User: What does this nanobody design look like, and how does it sit on its target, a bacterial cupin domain-containing protein?

Target sequence: MGSSLERIISTGQTTPAGEWYDQDTDEWVILLQGEAEISYADGSTIKLGKGDYVFIPAHQKHRIEYTTSEPACLWLAVHVNKGNPERN

Starting nanobody: QVQLVESGGGSVQAGGSLRLSCAASGSISDFELMAWFRQAPGKGREGVAVIFLITLYADAVKGRFTISQDNAKNTLYLQMNSLKPEDTAMYYCAAADSLETGNPFTSTEGIQYWGQGTQVTVSS

Folding the sequences together gives this model.
């Protein structure tokens, strides 16, 4: 088991139409700067501002609906493997 | 039942330092989030320093405050340097063990455990 940390900068990028993120790991996402919106395959959405965090379980499809460019969005993503602990 | 008890508050001149402690009745390594919040008179509680996935600080305290924890002693600390009169507030230790969505600086939603607070007064 392990985790990884990514810092991501976005400046208006959105997920291309018809595409979804679908990752094998659980993920915490924190927006440290900017504003953004994430939508999920069930039609729900969440708006994020500075300091907001959200937990996205593995394989929960999501897409970025918008990100601001001034200020640019600074994201922190922490990928964890909560659903696959070490075997004992 | 987890209990949190703060200590180390007091009065200090601007520019001075204080170190706050928060003793927990249970293991602090099991919390997803531990934090210091503060509340000035007539205002809401706001987060100032947070241990969650990484350490985060409110803009107003960056470079002056340092949060840390000692798991062997089940104690959370806040080292406060270069104190300013606007830091005057009641300081609260906070913890959460089941988070999904929130903001650790602007919201108390999701915080499950609070201490009783310790007063910090900074005079000019």
């Amino acid at each position: 088991m392990g985790s990884s940390l990514e810092r991501i900068i976005s400046t208006g990028q959105t997920t291309p139409a018809g595409e979804w993120y679908d990752q094998d790991t659980d993920e915490w996402v924190i927006l440290l700067q900017g504003e953004a919106e994430i939508s999920y395959a069930d039609g729900s959405t969440i708006k994020l501002g500075k300091g907001d965090y959200v937990f996205i379980p593995a394989h929960q499809k999501h897409r970025i609906e918008y990100t601001t460019s001034e200020p640019a969005c600074l994201w922190l993503a922490v990928h964890v493997n909560k659903g696959n602990p070490e075997r004992n | 039942q987890v209990q949190l008890v703060e200590s180390g508050g007091g009065s200090v001149q601007a520019g001075g330092s204080l170190r706050l402690s928060c003793a927990a009745s249970g293991s602090i390594s099991d919390f997803e989030l531990m934090a210091w919040f503060r509340q000035a008179p007539g205002k809401g509680r706001e987060g100032v320093a947070v241990i969650f996935l990484i350490t985060l600080y409110a803009d107003a305290v960056k470079g002056r405050f340092t949060i840390s924890q000692d798991n062997a002693k089940n104690t959370l600390y806040l080292q406060m340097n270069s104190l300013k009169p606007e830091d005057t507030a009641m300081y609260y230790c906070a913890a959460a063990d089941s988070l999904e969505t929130g903001n650790p600086f602007t919201s108390t939603e999701g915080i499950q455990y609070w201490g009783q607070g310790t007063q910090v007064t900074v005079s000019s």

Model: All structures and binding effects discussed here are computed, and none has been measured. Numbering runs sequentially along each chain, not by an antibody scheme.

The binder's CDR3 lies along a target strand, with backbone hydrogen bonds from Glu100 to target Phe55 and from Gly102 to target Tyr53. Binder Leu99 and Pro104 rest against that tyrosine, while Asn103 hydrogen-bonds to target Asp52 and the backbone of target Lys50.

In CDR2, binder Phe52, Leu53 and Ile54 cover a hydrophobic surface formed by target Trp28, Ile30, Tyr53, Leu76 and Val78. Salt bridges join binder Asp59 to target Lys50, and binder Glu32, in CDR1, to target Lys82.

Each step mutates the binder and is compared with the template, meaning the best design so far.

User: What happens with Phe52→Trp and Leu53→Ser?

Model: The pair ranks far lower, and no reliable binding arrangement emerges. In the template, both CDR2 residues contact target Trp28 and Ile30. Tryptophan may crowd that surface and serine may leave it uncovered, but the two effects cannot be separated.

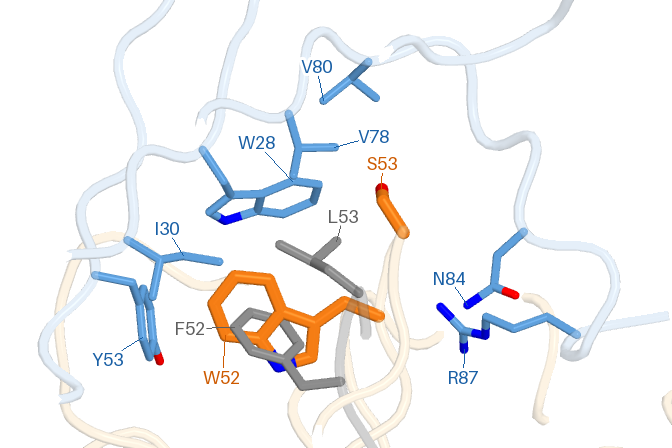
Phe52→Trp and Leu53→Ser near target Trp28, Ile30, Tyr53 and Val78, with old side chains gray, new ones orange and target residues blue. Dashes in these pictures mark polar contacts in a single prediction; the description keeps to bonds found in a majority of the models.

User: And Phe52→Asn with Leu99→Trp?

Model: This is predicted to be strongly deleterious, with the binder's placement left uncertain. Both original residues lie against target Tyr53. A small polar amide at one position and a bulky ring at the other could each disturb that fit.

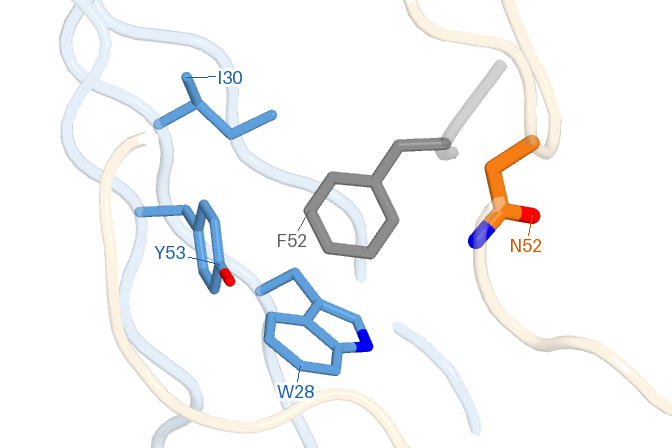
Phe52→Asn on the template's pose, beside target Trp28, Ile30 and Tyr53.

User: How does Thr101→Pro fare?

Model: It ranks far lower and cannot be placed with confidence. The CDR3 threonine only grazes target Ile46, Tyr53 and Val54, but both its neighbors make backbone hydrogen bonds to the target. Proline's rigid ring may distort that stretch.

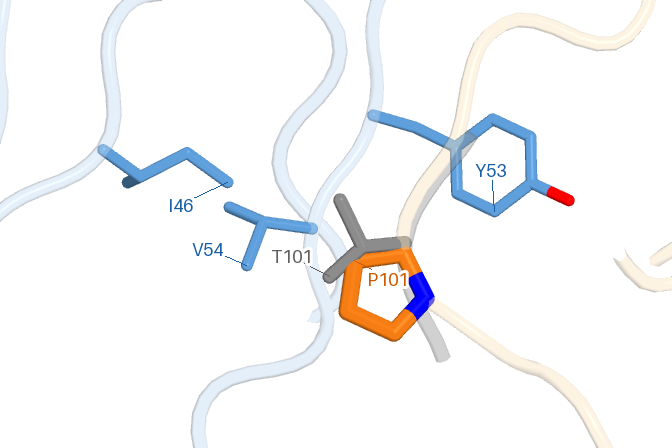
Thr101→Pro near target Ile46, Tyr53 and Val54.

User: What about Phe52→Arg?

Model: Expect a much weaker binder, with no dependable model of the complex. Arginine replaces the ring lying against target Trp28, Ile30 and Tyr53 with a flexible, charged side chain, probably a poor match for this hydrophobic patch.

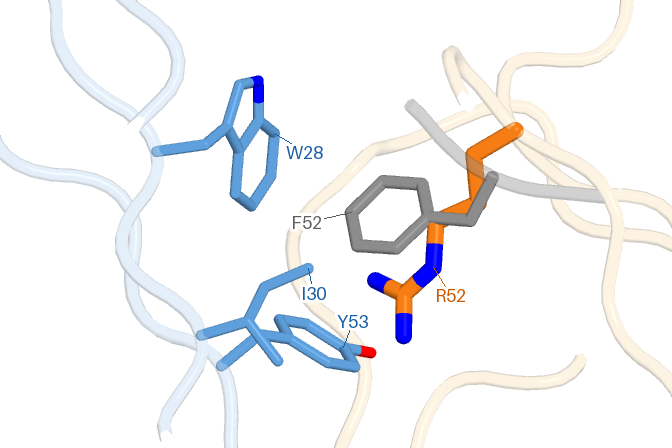
Phe52→Arg on the template's pose, beside target Trp28, Ile30 and Tyr53.

User: Suppose CDR3 takes Asn103→Ser and Pro104→Thr.

Model: That variant ranks far below the template, and its position is unresolved. Serine may be too short for the asparagine's hydrogen bonds to target Lys50 and Asp52, while threonine removes the proline ring from target Tyr53. Either could matter.

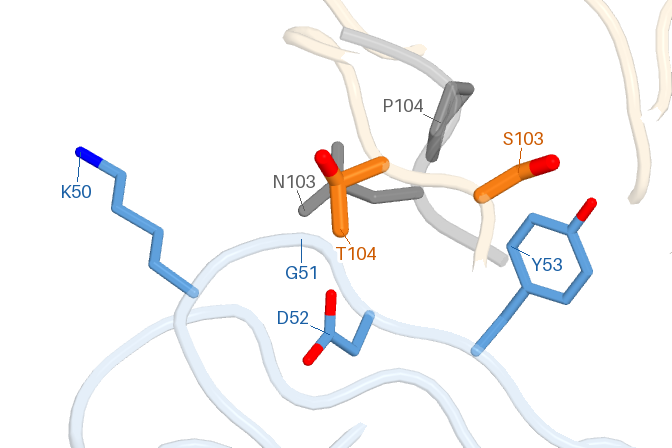
Asn103→Ser and Pro104→Thr on the template's pose, with target Lys50, Gly51, Asp52 and Tyr53.

User: What does Glu100→Leu do?

Model: It is predicted to be strongly deleterious, leaving no trustworthy docking. The glutamate hydrogen-bonds to target Phe55 through its backbone, which leucine could also do, so the contacts don't explain this result.

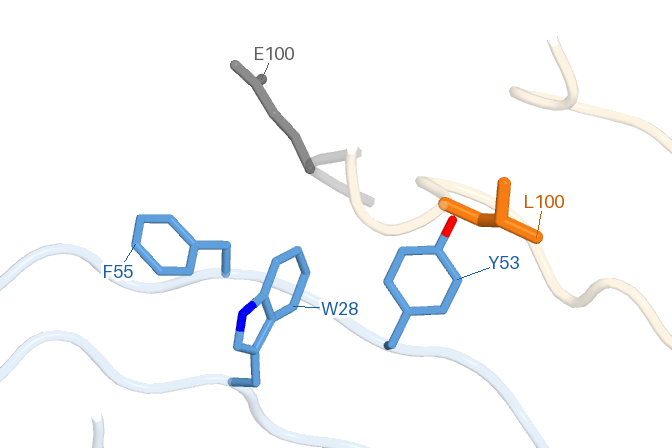
Glu100→Leu on the template's pose, near target Trp28, Tyr53 and Phe55.

User: And Ile54→Glu, in CDR2?

Model: This ranks higher and becomes the template. Like isoleucine, glutamate contacts target Leu76, but it also forms a salt bridge with target Arg7. That probably explains the gain: its carbon stem serves the hydrophobic edge while its tip meets a positive charge. Elsewhere, binder Leu56 gains contact with target Leu32, and binder Phe52 loses target Ile30.

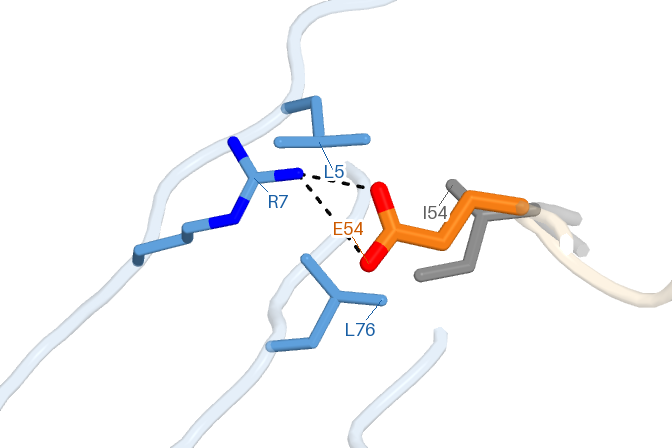
Ile54→Glu with target Leu5, Arg7 and Leu76.

User: With Glu54 in place, what about Thr101→Ser and Gly102→Asn?

Model: The result is expected to be a far weaker binder, without a clear binding mode. Thr101 now rests on target Ile46, and serine offers less surface there. Asparagine adds a side chain where glycine's backbone pairs with target Tyr53, possibly crowding it. Neither mutation can be singled out.

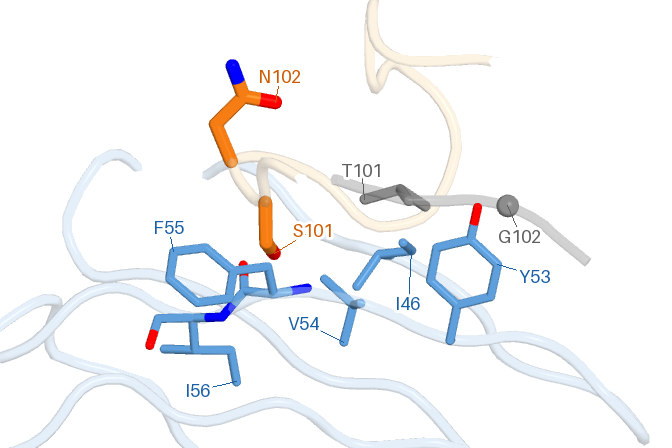
Thr101→Ser and Gly102→Asn on the template's pose, near target Ile46, Tyr53, Val54 and Phe55.

User: Thr101→Val by itself?

Model: It ranks far lower, and the model finds no convincing placement. Valine has nearly threonine's shape and would seem to suit target Ile46, so the contacts offer no clear reason.

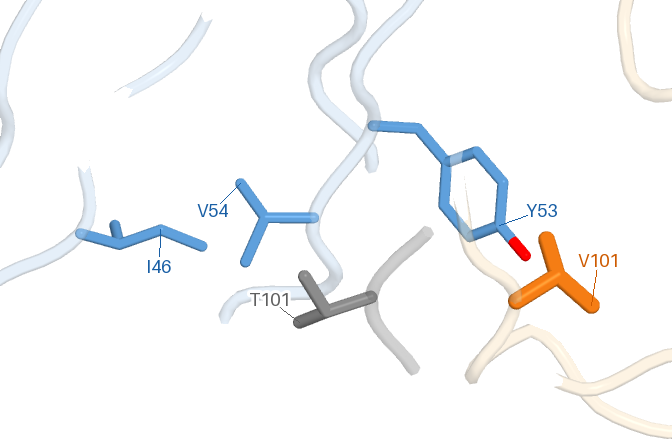
Thr101→Val on the template's pose, near target Ile46, Tyr53 and Val54.

User: How about Phe52→Leu?

Model: The prediction is strongly deleterious, with the docking uncertain. Leucine is hydrophobic but lacks the flat ring that meets target Trp28 and Tyr53, suggesting that shape matters here as well as greasiness.

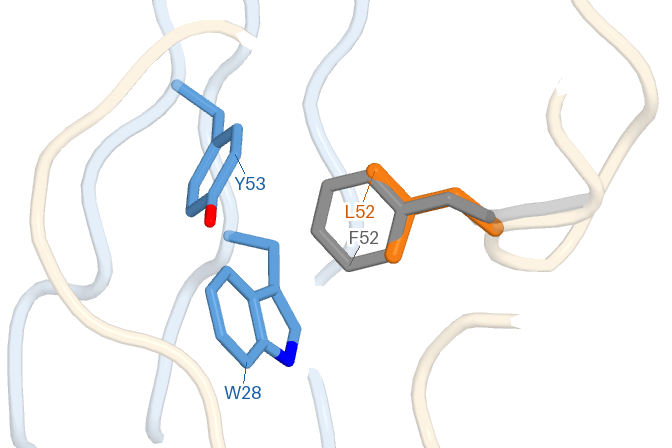
Phe52→Leu on the template's pose, beside target Trp28 and Tyr53.

User: And Phe52→Leu together with Pro104→Ala?

Model: The pair ranks lower, though less severely than Leu52 alone. The leucine contacts target Ile30 instead of Trp28 and Tyr53. Alanine gives up proline's contact with target Tyr53 but makes a backbone hydrogen bond to target Gly51. Unlike proline, it has a backbone NH to donate, which may explain the partial recovery. The template stays.

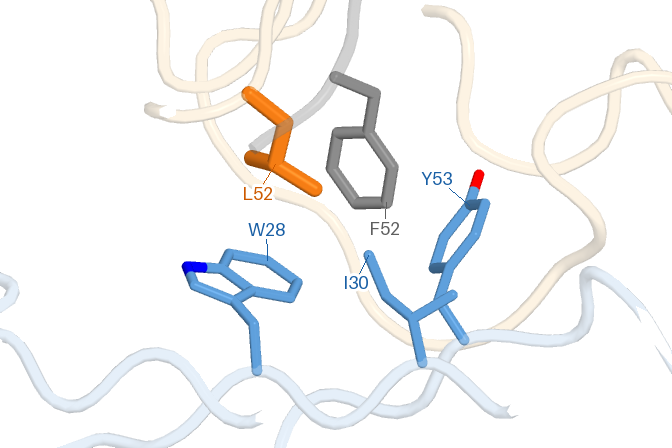
Phe52→Leu with target Trp28, Ile30 and Tyr53.

User: What comes of Phe52→Tyr?

Model: A much weaker binder is expected, and no reliable complex is modelled. Tyrosine keeps the ring that lay against target Trp28 and Tyr53 and adds only a hydroxyl. The site may have no room or partner for that polar group.

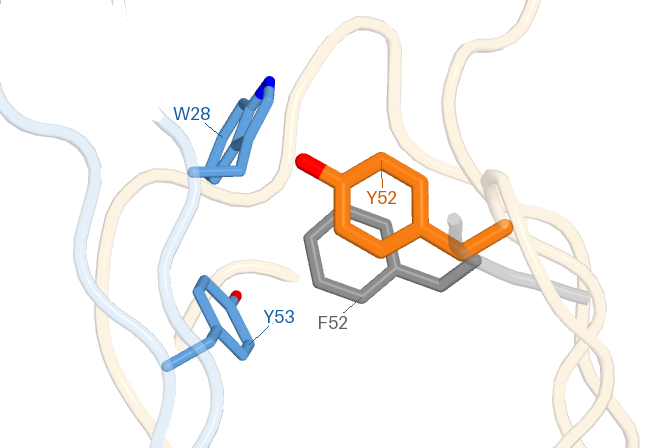
Phe52→Tyr on the template's pose, beside target Trp28 and Tyr53.

User: What about Glu54→Arg with Leu99→Asn?

Model: Together they rank far lower, with no settled placement. Arginine would replace the salt bridge to target Arg7 with like charges, and asparagine would put a polar group where leucine meets target Trp28 and Tyr53. Both are plausible causes.

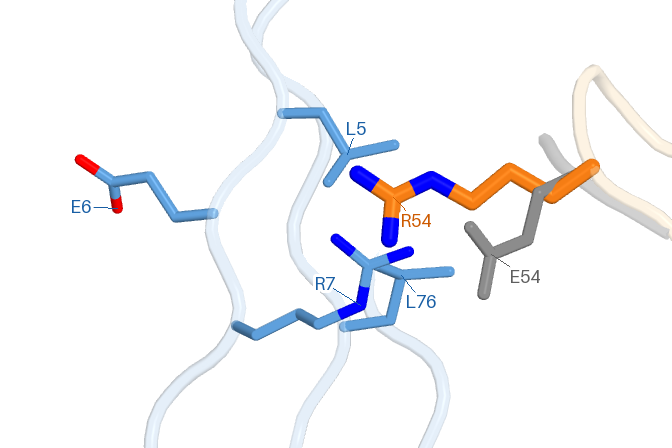
Glu54→Arg on the template's pose, near target Leu5, Glu6, Arg7 and Leu76.

User: And Glu32→Ile with Thr101→Pro?

Model: This combination is predicted to be strongly deleterious, and its docking is unreliable. Binder Glu32 only brushes target Trp28 in this template, while Thr101 contacts target Ile46. Proline alone had a similar effect on the starting design, so little can be learned about the isoleucine.

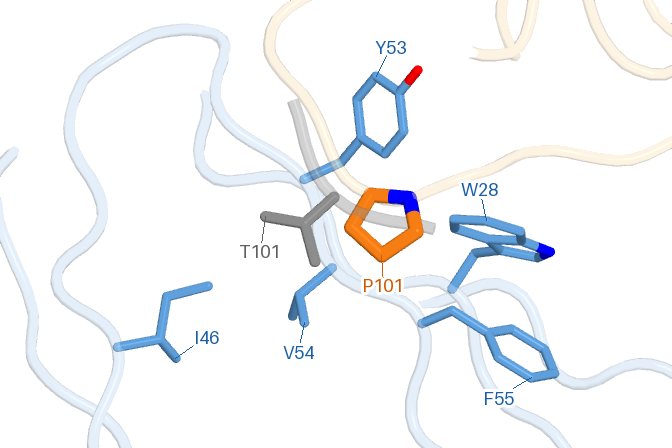
Thr101→Pro near target Trp28, Ile46, Tyr53, Val54 and Phe55.

User: How do Gly102→Ser and Asn103→Thr fare?

Model: They rank far lower, leaving the binding mode undefined. The original pair hydrogen-bonds to target Tyr53, Lys50 and Asp52. Adding a side chain to glycine, or swapping the amide for a shorter, branched group, could upset this network.

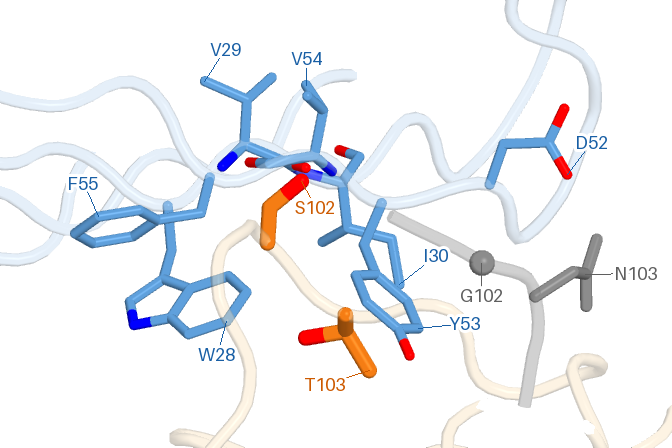
Gly102→Ser and Asn103→Thr on the template's pose, near target Asp52, Tyr53, Val54 and Phe55.

User: What about Thr101→Lys and Gly110→Pro, both in CDR3?

Model: The pair is predicted to be beneficial and is carried forward. Lysine keeps the contact with target Ile46 and extends to Val54, plausibly using its long carbon chain. Gly110 had no steady contact, whereas proline just reaches target Tyr53 and may stiffen the loop. Credit cannot be divided between them. Meanwhile, binder Leu56 loses target Leu32, and Asn103 no longer nestles against target Asp52.

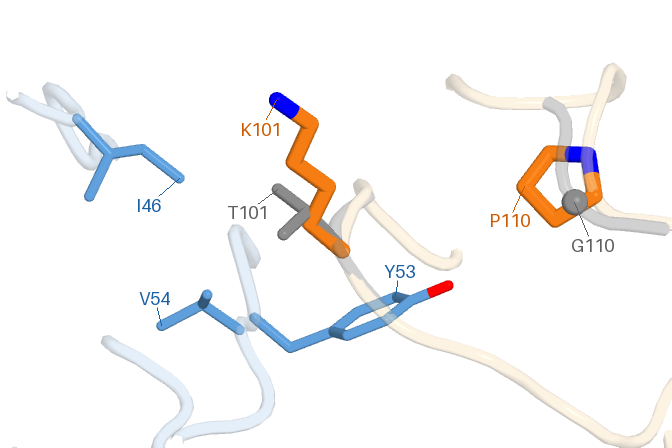
Thr101→Lys and Gly110→Pro with target Ile46, Tyr53 and Val54.

User: And Ser29→Arg, in CDR1?

Model: It is predicted to be neutral, so the template keeps serine. Neither side chain makes lasting contact with the target, which probably explains the indifference.

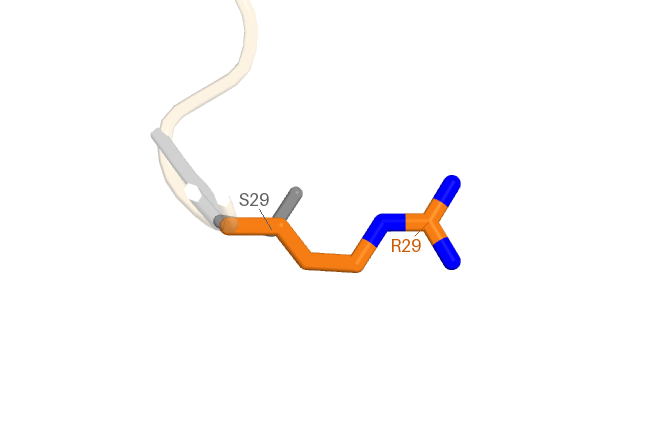
Ser29→Arg, with no target residue close enough to be drawn.

User: What happens with Glu100→Ile and Pro104→Val?

Model: This is expected to be a stronger binder and becomes the template. Isoleucine preserves the backbone hydrogen bond to target Phe55. Valine keeps proline's contact with target Tyr53, adds Ile30 and Gly51, and hydrogen-bonds backbone to backbone with that glycine, as alanine did. Binder Leu53, Leu56 and Phe105 also gain contacts with target Leu76, Leu32 and Gly51, respectively.

Valine shows the more visible change, but neither mutation is tested alone. The contacts don't explain why isoleucine is accepted at 100 when leucine was not, though the surrounding sequence differs.

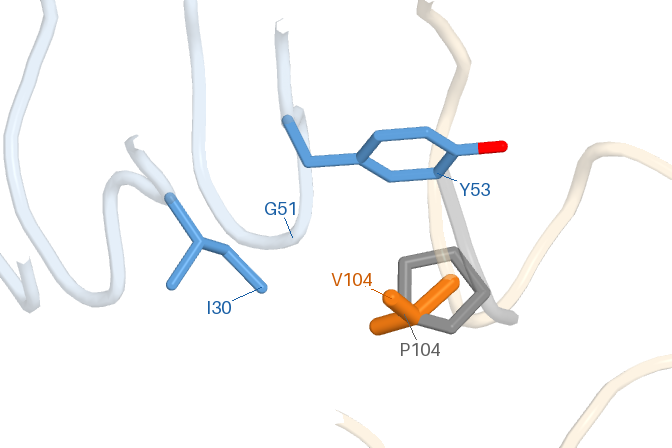
Pro104→Val with target Ile30, Gly51 and Tyr53.

User: And Leu53→Tyr with Gly102→Tyr?

Model: The variant ranks far lower, has no credible placement and is not kept. Leucine fits against target Trp28, Leu76 and Val78, and glycine lies along the backbone of target Tyr53. A large ring could crowd either site.

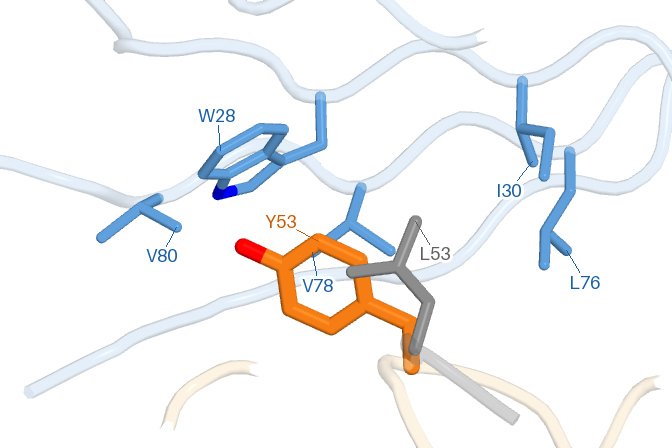
Leu53→Tyr on the template's pose, near target Trp28, Ile30, Leu76, Val78 and Val80.

User: Which design is best overall?

Model: The one carrying Ile54→Glu, Glu100→Ile, Thr101→Lys, Pro104→Val and Gly110→Pro. It ranks far higher than the start, although its predicted interface is only moderately confident.

Final nanobody: QVQLVESGGGSVQAGGSLRLSCAASGSISDFELMAWFRQAPGKGREGVAVIFLETLYADAVKGRFTISQDNAKNTLYLQMNSLKPEDTAMYYCAAADSLIKGNVFTSTEPIQYWGQGTQVTVSS

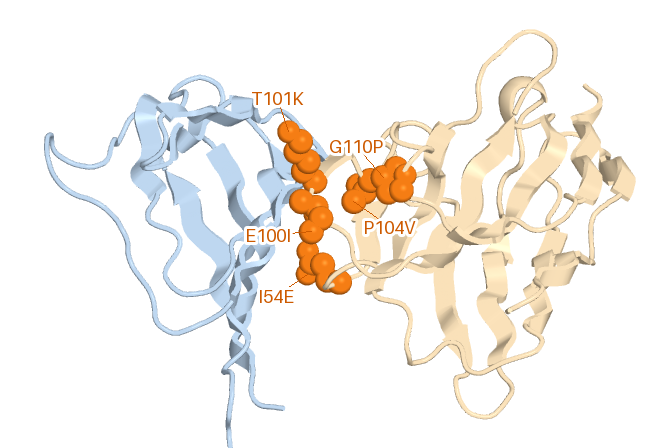
The whole final complex, with the target pale blue, the binder pale orange and side chains that differ from the start as orange spheres.

User: So what does this target want from a binder?

Model: The predictions favor a CDR3 that pairs its backbone with target Gly51, Tyr53 and Phe55. Along that stretch, they favor Leu99 against target Tyr53, isoleucine at 100, a long lysine at 101 across target Ile46 and Val54, glycine at 102, and Asn103 hydrogen-bonding to target Lys50 and Asp52. Valine at 104 supplies both a backbone NH and a compact hydrophobic side chain. These preferences, like Pro110, rest largely on paired mutations.

In CDR2, they favor phenylalanine at 52 and leucine at 53 on the hydrophobic surface around target Trp28, with Leu56 against target Leu32. Acidic residues suit the edges: Glu54 for target Arg7 and Asp59 for target Lys50. Binder framework Lys62 also lies near that lysine, a possible repulsion that remains untested.

The predictions argue against replacing Phe52, even with tyrosine or leucine, and against proline or valine at 101 and leucine at 100 in the backgrounds tried. Every variant altering Leu53, Leu99, Gly102 or Asn103, or reversing the charge at 54, also ranks far lower, though always with a second mutation present.